Designing a minibinder against a DUF4258 domain-containing protein

The target is a DUF4258 domain-containing protein from candidate division MSBL1 archaeon SCGC-AAA382C18.

Target sequence: MKIVFSDHSLERLKQRNISRRKIREILKNPDETRNGKYGRKIAHRYENDKLIRIIYIKKGENRYVIITAYKTDPDRYGDKKWK

Starting binder: QNLFRRFRRRFSAEEIADFLLDAADRLREAEKFNREEQEELLRTLRRMLRNNKRLRRAMRPYIEAIRRARTLRDFRHALYDAVDFLITYEQ

Every structure here is computed, as is every verdict on whether binding rises, falls or holds; nothing is measured.

Does L21I+T88Q help or harm binding? It helps, by prediction. In the binder's first helix, Ile21 rests against the target's Arg16 and Tyr70, as leucine did. In the fourth helix, Thr88 only leaned on the target's Lys37, whereas the longer Gln88 also reaches Gly36 and hydrogen-bonds to the Lys37 backbone. That reach may explain the gain, though neither substitution is tested alone. This variant becomes the parent, the design on which further changes are made.

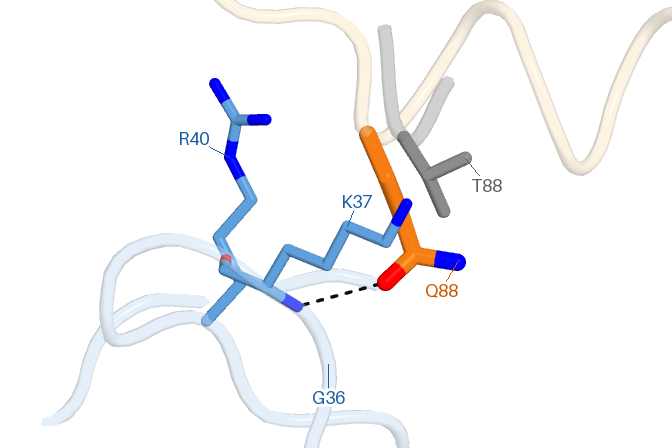
T88Q beside the target's Gly36, Lys37 and Arg40, with the old side chain gray, the new one orange and target residues blue. Dashes in these pictures mark polar contacts in a single prediction; the description keeps to bonds found in a majority of the models.

Is Q88D+E90I likely to make the binder stickier? No, binding is likely unchanged. Asp88 still touches the target's Lys37 but gives up the backbone hydrogen bond. In the binder's terminal loop, Glu90 lay against the target's Tyr38, while Ile90 only grazes Arg40. These contacts seem dispensable, which cautions against crediting the earlier gain to that one bond. The parent stays.

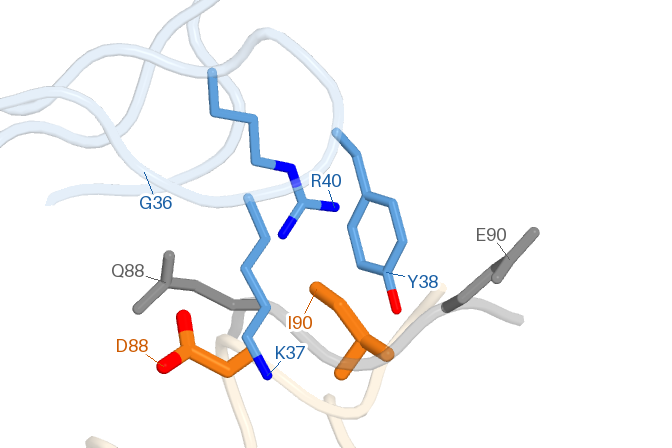
Q88D+E90I near the target's Gly36, Lys37, Tyr38 and Arg40.

Is V83F+E90W positive, negative or null for affinity? Negative, most likely. Phe83, in the fourth helix, meets the target's Tyr70 as valine did, and Trp90 leaves Tyr38 without finding another partner. The binder's Ile21 and Asp84 also stop packing against the target's Arg16 and Tyr77, respectively. Perhaps the added bulk disturbs a close fit, but either ring could be responsible.

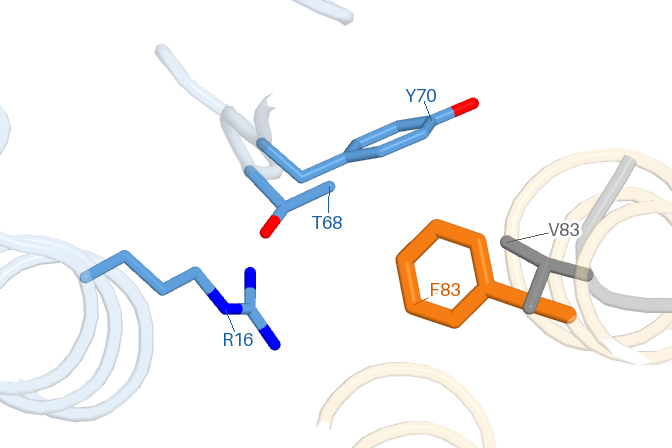
V83F with the target's Arg16, Thr68 and Tyr70.

Would ordering R28E+E90I give us a better binder? No, an equivalent one is predicted. The first helix's Arg28 formed a salt bridge with the target's Asp73; Glu28 pairs with Lys50 instead, but sits uncomfortably near Asp73. With both charges close by, reversal plausibly trades one attraction for another. Ile90 exchanges the target's Tyr38 for packing on Ile67 and a backbone hydrogen bond to Arg40, without net benefit.

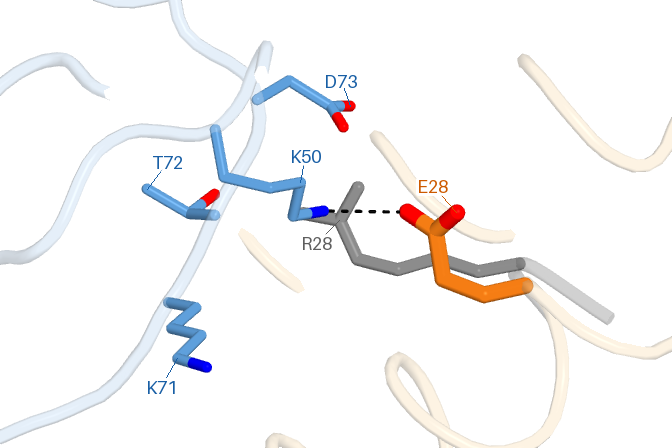
R28E among the target's Lys50, Lys71, Thr72 and Asp73.

Would I21Y+I87L count as affinity maturation? No, it erodes predicted affinity severely. In the parent, Ile21 and the fourth helix's Ile87 both contact the target's Tyr70, and Ile87 also touches Ile55 and bonds through its backbone to Arg40. The variant cannot be placed reliably on the target, so its contacts are unknown. Tyrosine may be too large, or leucine's different branching may fit poorly.

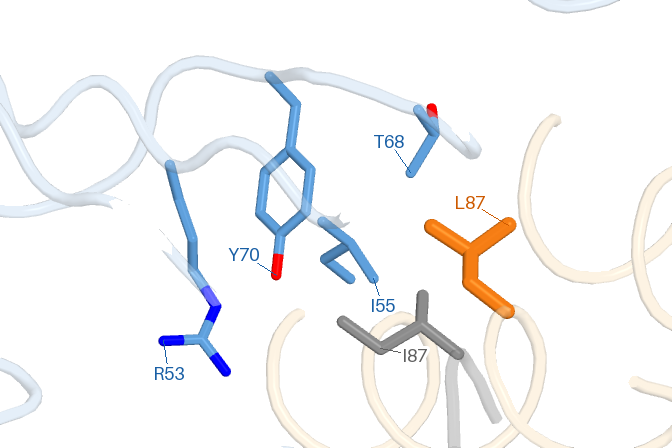
I87L with the target's Arg53, Ile55, Thr68 and Tyr70.

Does R28K+R76L help or harm? Neither, really, in the prediction. The binder's Arg28 and its fourth-helix Arg76 both formed salt bridges with the target's Asp73. Now Lys28 sits near the like-charged Lys50 of the target, and Leu76 makes no lasting contact. Losing both bridges at so little cost suggests that they contribute little, as is common for charges exposed to water.

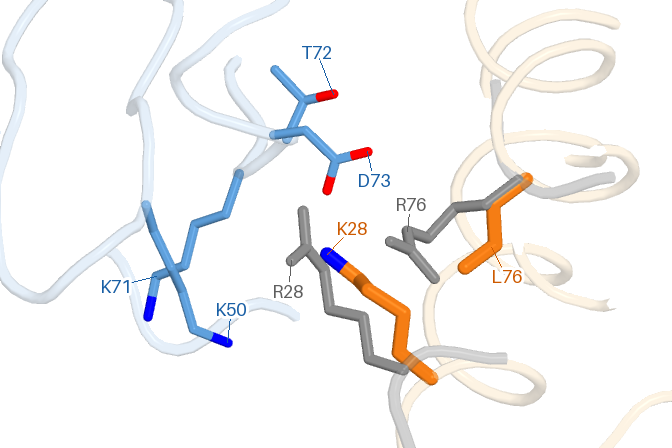
R28K+R76L near the target's Lys50, Lys71, Thr72 and Asp73.

Is I21V+Y89H likely to make the binder stickier? No, likely less sticky. Val21 keeps the target's Arg16 and Tyr70 as neighbors, and His89, at the end of the fourth helix, brushes Tyr38 and Arg40 just as tyrosine did. The contacts do not explain the loss, although valine, one carbon smaller, may fill its space less well.

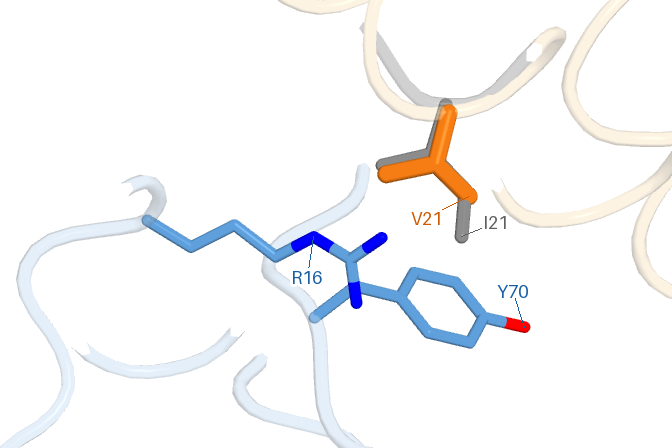
I21V against the target's Arg16 and Tyr70.

How does D81Y+I87Q rate for affinity? Strongly negative, most likely. The fourth helix's Asp81 had a salt bridge to the target's Arg76, which tyrosine cannot make, and glutamine brings a polar amide to where Ile87 met the target's Ile55 and Tyr70. No dependable bound arrangement emerges. Either the lost charge or the lost hydrophobic packing could account for that.

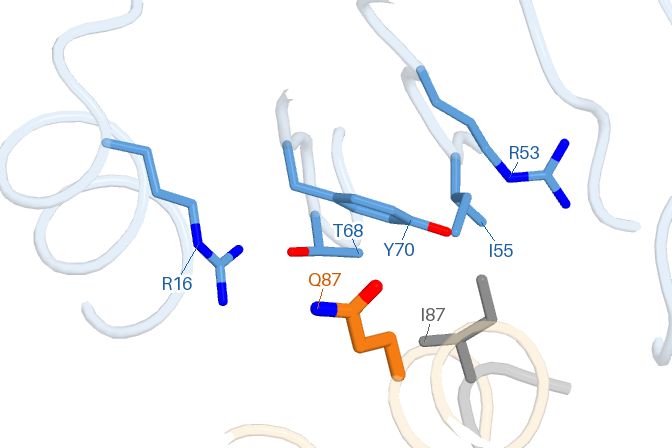
I87Q with the target's Arg16, Arg53, Ile55, Thr68 and Tyr70.

Would ordering E14L+E90V give us a better binder? Yes, a better one is predicted. In the first helix, Glu14 paired with the target's Arg12; Leu14 instead packs against Ile67, on a target strand. Val90 keeps the contact with Tyr38, and the binder's Asp22 takes over a salt bridge to Arg12 from Asp18. Covering a nonpolar side chain while Arg12 retains a partner is a plausible source of the gain, though valine may share the credit. This is the new parent.

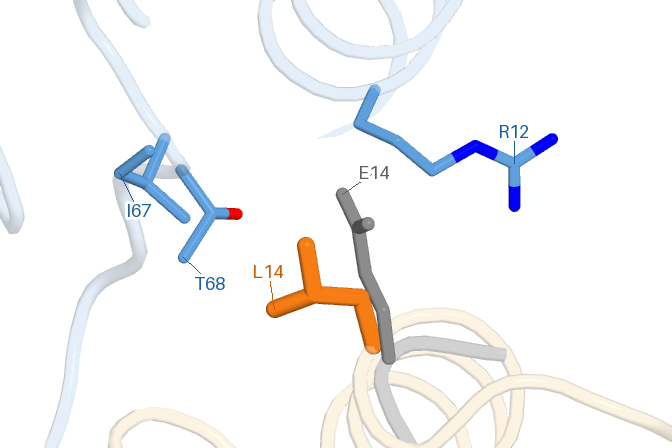
E14L near the target's Arg12, Ile67 and Thr68.

Would E15Y+I87G mature affinity? No, predicted affinity falls sharply. The first helix's Glu15 hardly touched the target's His8, and Tyr15 has no stable partner. Gly87 loses isoleucine's packing on the target's Ile55 and Tyr70, along with the backbone bond to Arg40. Glycine is the likelier cause, since it leaves a gap and tends to loosen helices.

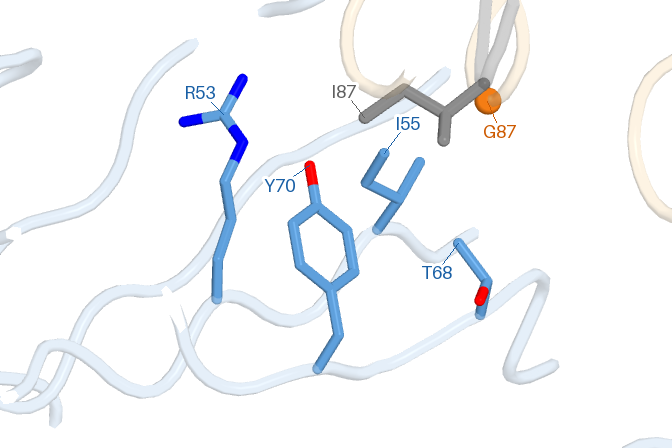
I87G with the target's Arg53, Ile55, Thr68 and Tyr70.

Does Y80F+Y89V help or harm? It is predicted to help. In the fourth helix, Phe80 retains tyrosine's packing on the target's Tyr70, Thr72 and Arg76, and its backbone bond to Arg76, while shedding the hydrogen bond to the Lys71 backbone. Position 89 remains marginal. Elsewhere, the binder's His77 and Val90 gain hydrogen bonds to the target's Arg76 and Arg40, respectively, while Asp84 and Gln88 lose bonds to Tyr70 and Lys37. The ring seems to matter more than its hydroxyl, but this mixed exchange gives no clear cause. Both substitutions are carried forward.

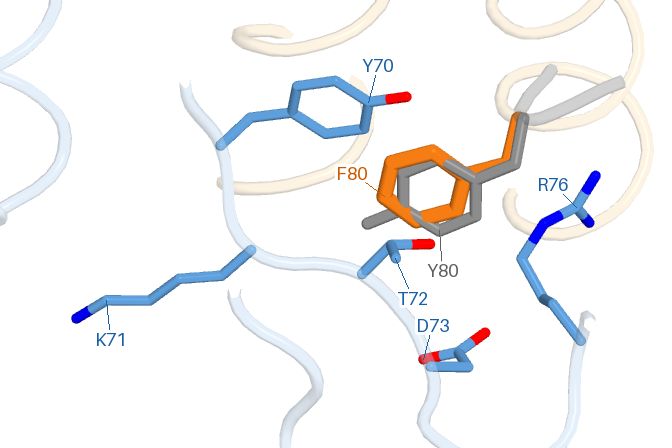
Y80F with the target's Tyr70, Lys71, Thr72, Asp73 and Arg76.

Is A17L+E40R likely to make the binder stickier? No, likely unchanged. The first helix's Ala17 had no steady contact, and leucine only skims the target's Thr68. The binder's position 40, in its second helix, stays clear of the target with either charge. Neither substitution appears to add useful contact.

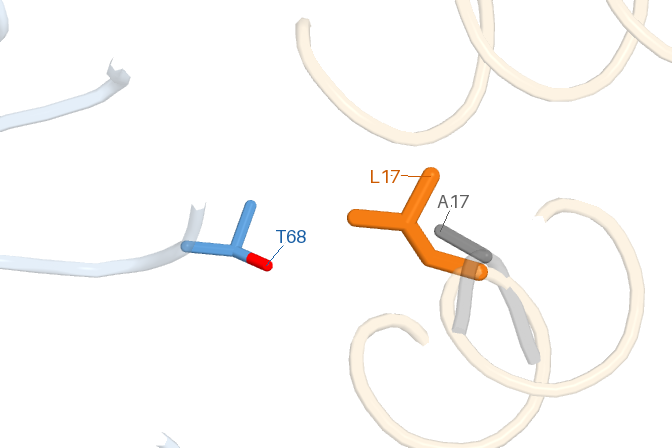
A17L beside the target's Thr68.

Is F11P+E39R positive, negative or null for affinity? Null, most likely. The binder's position 11 lies in a loop and position 39 in the second helix, and neither engages the target before or after. That distance presumably explains why even proline and a charge reversal pass unnoticed.

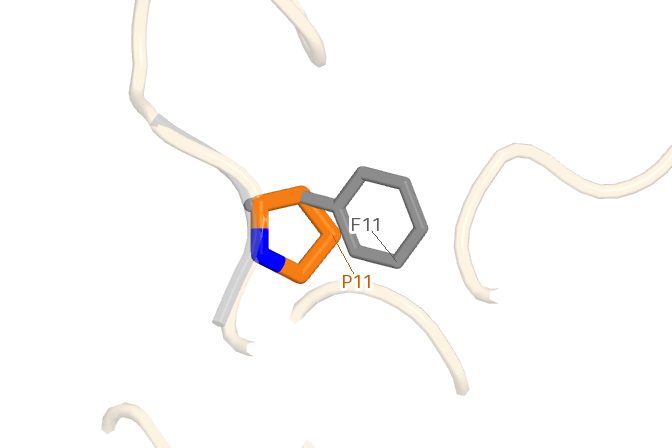
F11P, with no target residue near enough to draw.

Would ordering L14H+D81W give us a better binder? No, a much worse one is expected. Leu14 packed against the target's Ile67 and Thr68, while the more polar His14 makes only glancing contact with Ile67 and Arg40. Trp81 replaces a salt bridge to the target's Arg76 with a faint touch. Two sites lose their matching chemistry together, so we cannot divide the blame.

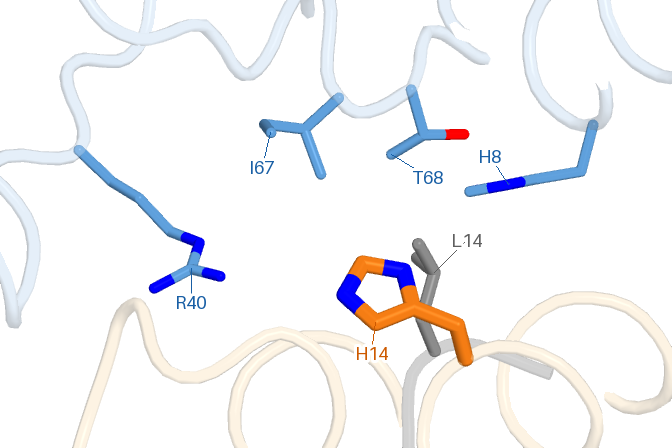
L14H near the target's His8, Arg40, Ile67 and Thr68.

Would L14V+R73H be an affinity-maturing change? No, it erodes computed affinity. Val14 still reaches the target's Ile67 but no longer packs on Thr68, and the binder's Val90 loses its backbone bond to Arg40. Position 73, in the fourth helix, has no persistent contact as arginine or histidine. This suggests that position 14 needs leucine's length as well as its nonpolar character.

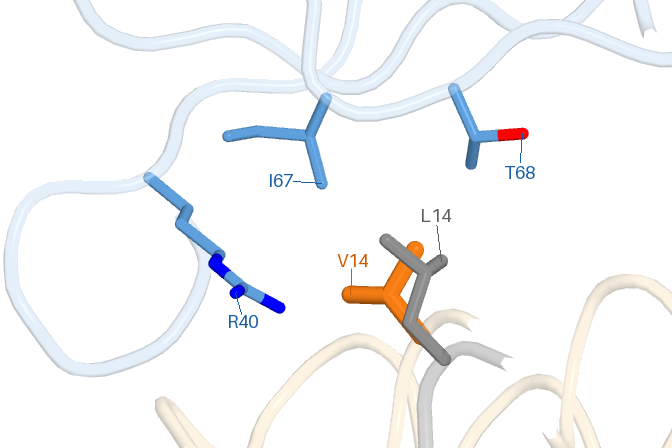
L14V with the target's Arg40, Ile67 and Thr68.

Does R76L+D84G help or harm? It harms predicted binding greatly, leaving no trustworthy placement on the target. The binder's Arg76 had paired with the target's Asp73, while Asp84 formed a salt bridge with the target's Arg76 and both touched and hydrogen-bonded to Tyr77. Since R76L was tolerated in an earlier variant, suspicion falls on glycine, which removes aspartate's interactions and may weaken the fourth helix.

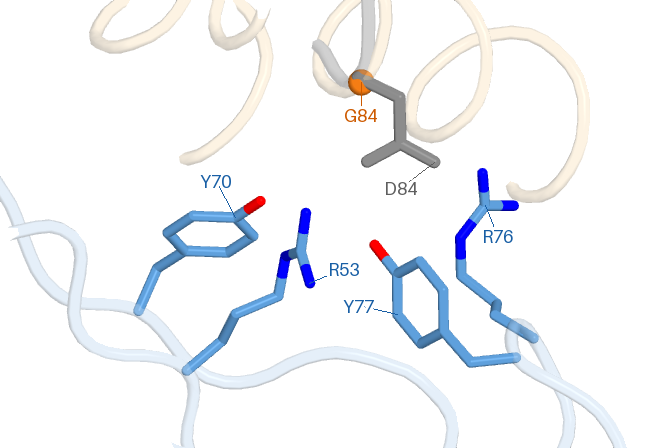
D84G laid onto the parent's pose, with the target's Arg53, Tyr70, Arg76 and Tyr77.

Is D22R+R76M likely to make the binder stickier? No, likely far less sticky. The first helix's Asp22 bridged the target's Arg12 and Arg16, whereas Arg22 merely grazes Gln15. Met76 loses the bridge to the target's Asp73, a loss tolerated before. The probable trouble is a positive charge brought toward two arginines.

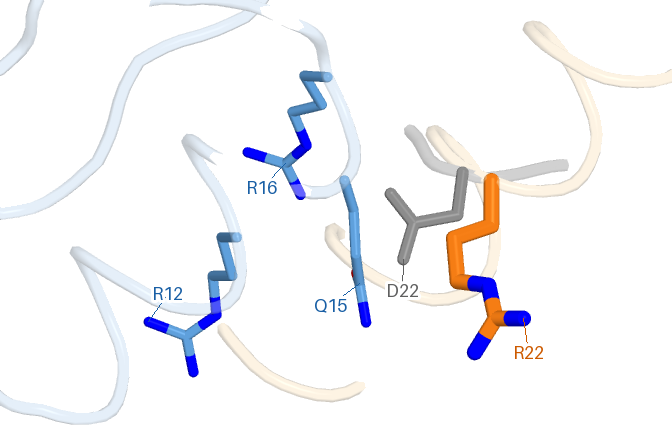
D22R facing the target's Arg12, Gln15 and Arg16.

How does D22E+V90D rate for affinity? Null, most likely. Glu22 keeps the negative charge but holds neither bridge to the target's Arg12 and Arg16. Asp90 preserves valine's backbone bond to the target's Arg40 and swaps packing on it for a salt bridge. Gain may offset loss, or avoiding positive charge at 22 may matter more than the bridges themselves. The parent stays.

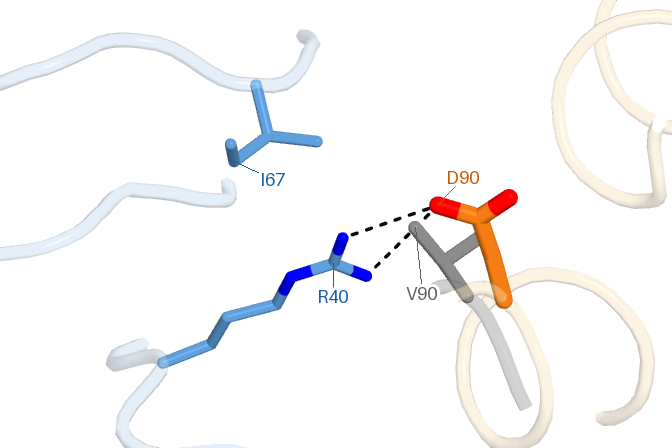
V90D beside the target's Arg40 and Ile67.

The best design overall carries E14L+L21I+Y80F+T88Q+Y89V+E90V. It has a confidently modelled interface and is predicted to bind far better than the starting binder.

Final binder: QNLFRRFRRRFSALEIADFLIDAADRLREAEKFNREEQEELLRTLRRMLRNNKRLRRAMRPYIEAIRRARTLRDFRHALFDAVDFLIQVVQ

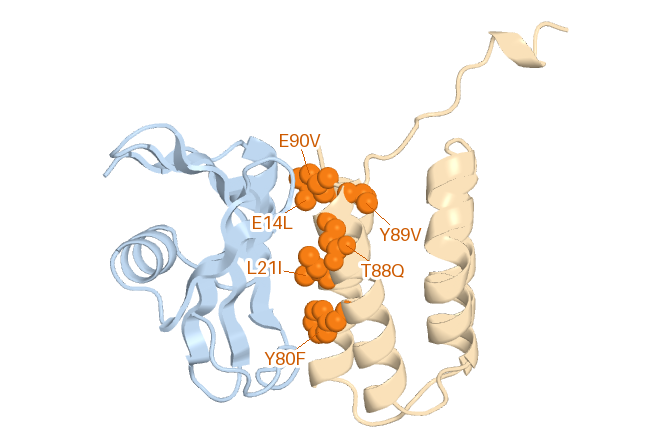
The final complex, with the target pale blue, the binder pale orange and side chains that differ from the start as orange spheres.

What, then, does this target want? The predictions favor well-fitted nonpolar side chains along the binder's first and fourth helices: Leu14 against the target's Ile67 and Thr68, Ile21 against Arg16 and Tyr70, Phe80 against Tyr70, Thr72 and Arg76, Val83 against Tyr70, and Ile87 against Ile55. They also favor acids facing the target's arginines, with the binder's Asp18 and Asp22 toward Arg12 and Arg16, and its Asp81 and Asp84 toward Arg76. Binder positions 28, 76, 88 and 90 appear more forgiving, and changes away from the interface offer little.

Because substitutions always came in pairs, the warnings are inferences. The predictions argue against replacing Ile87, shortening Leu14 or Ile21, putting histidine at 14, adding large rings at 21, 81 or 83, placing glycine at 84, or making position 22 positive.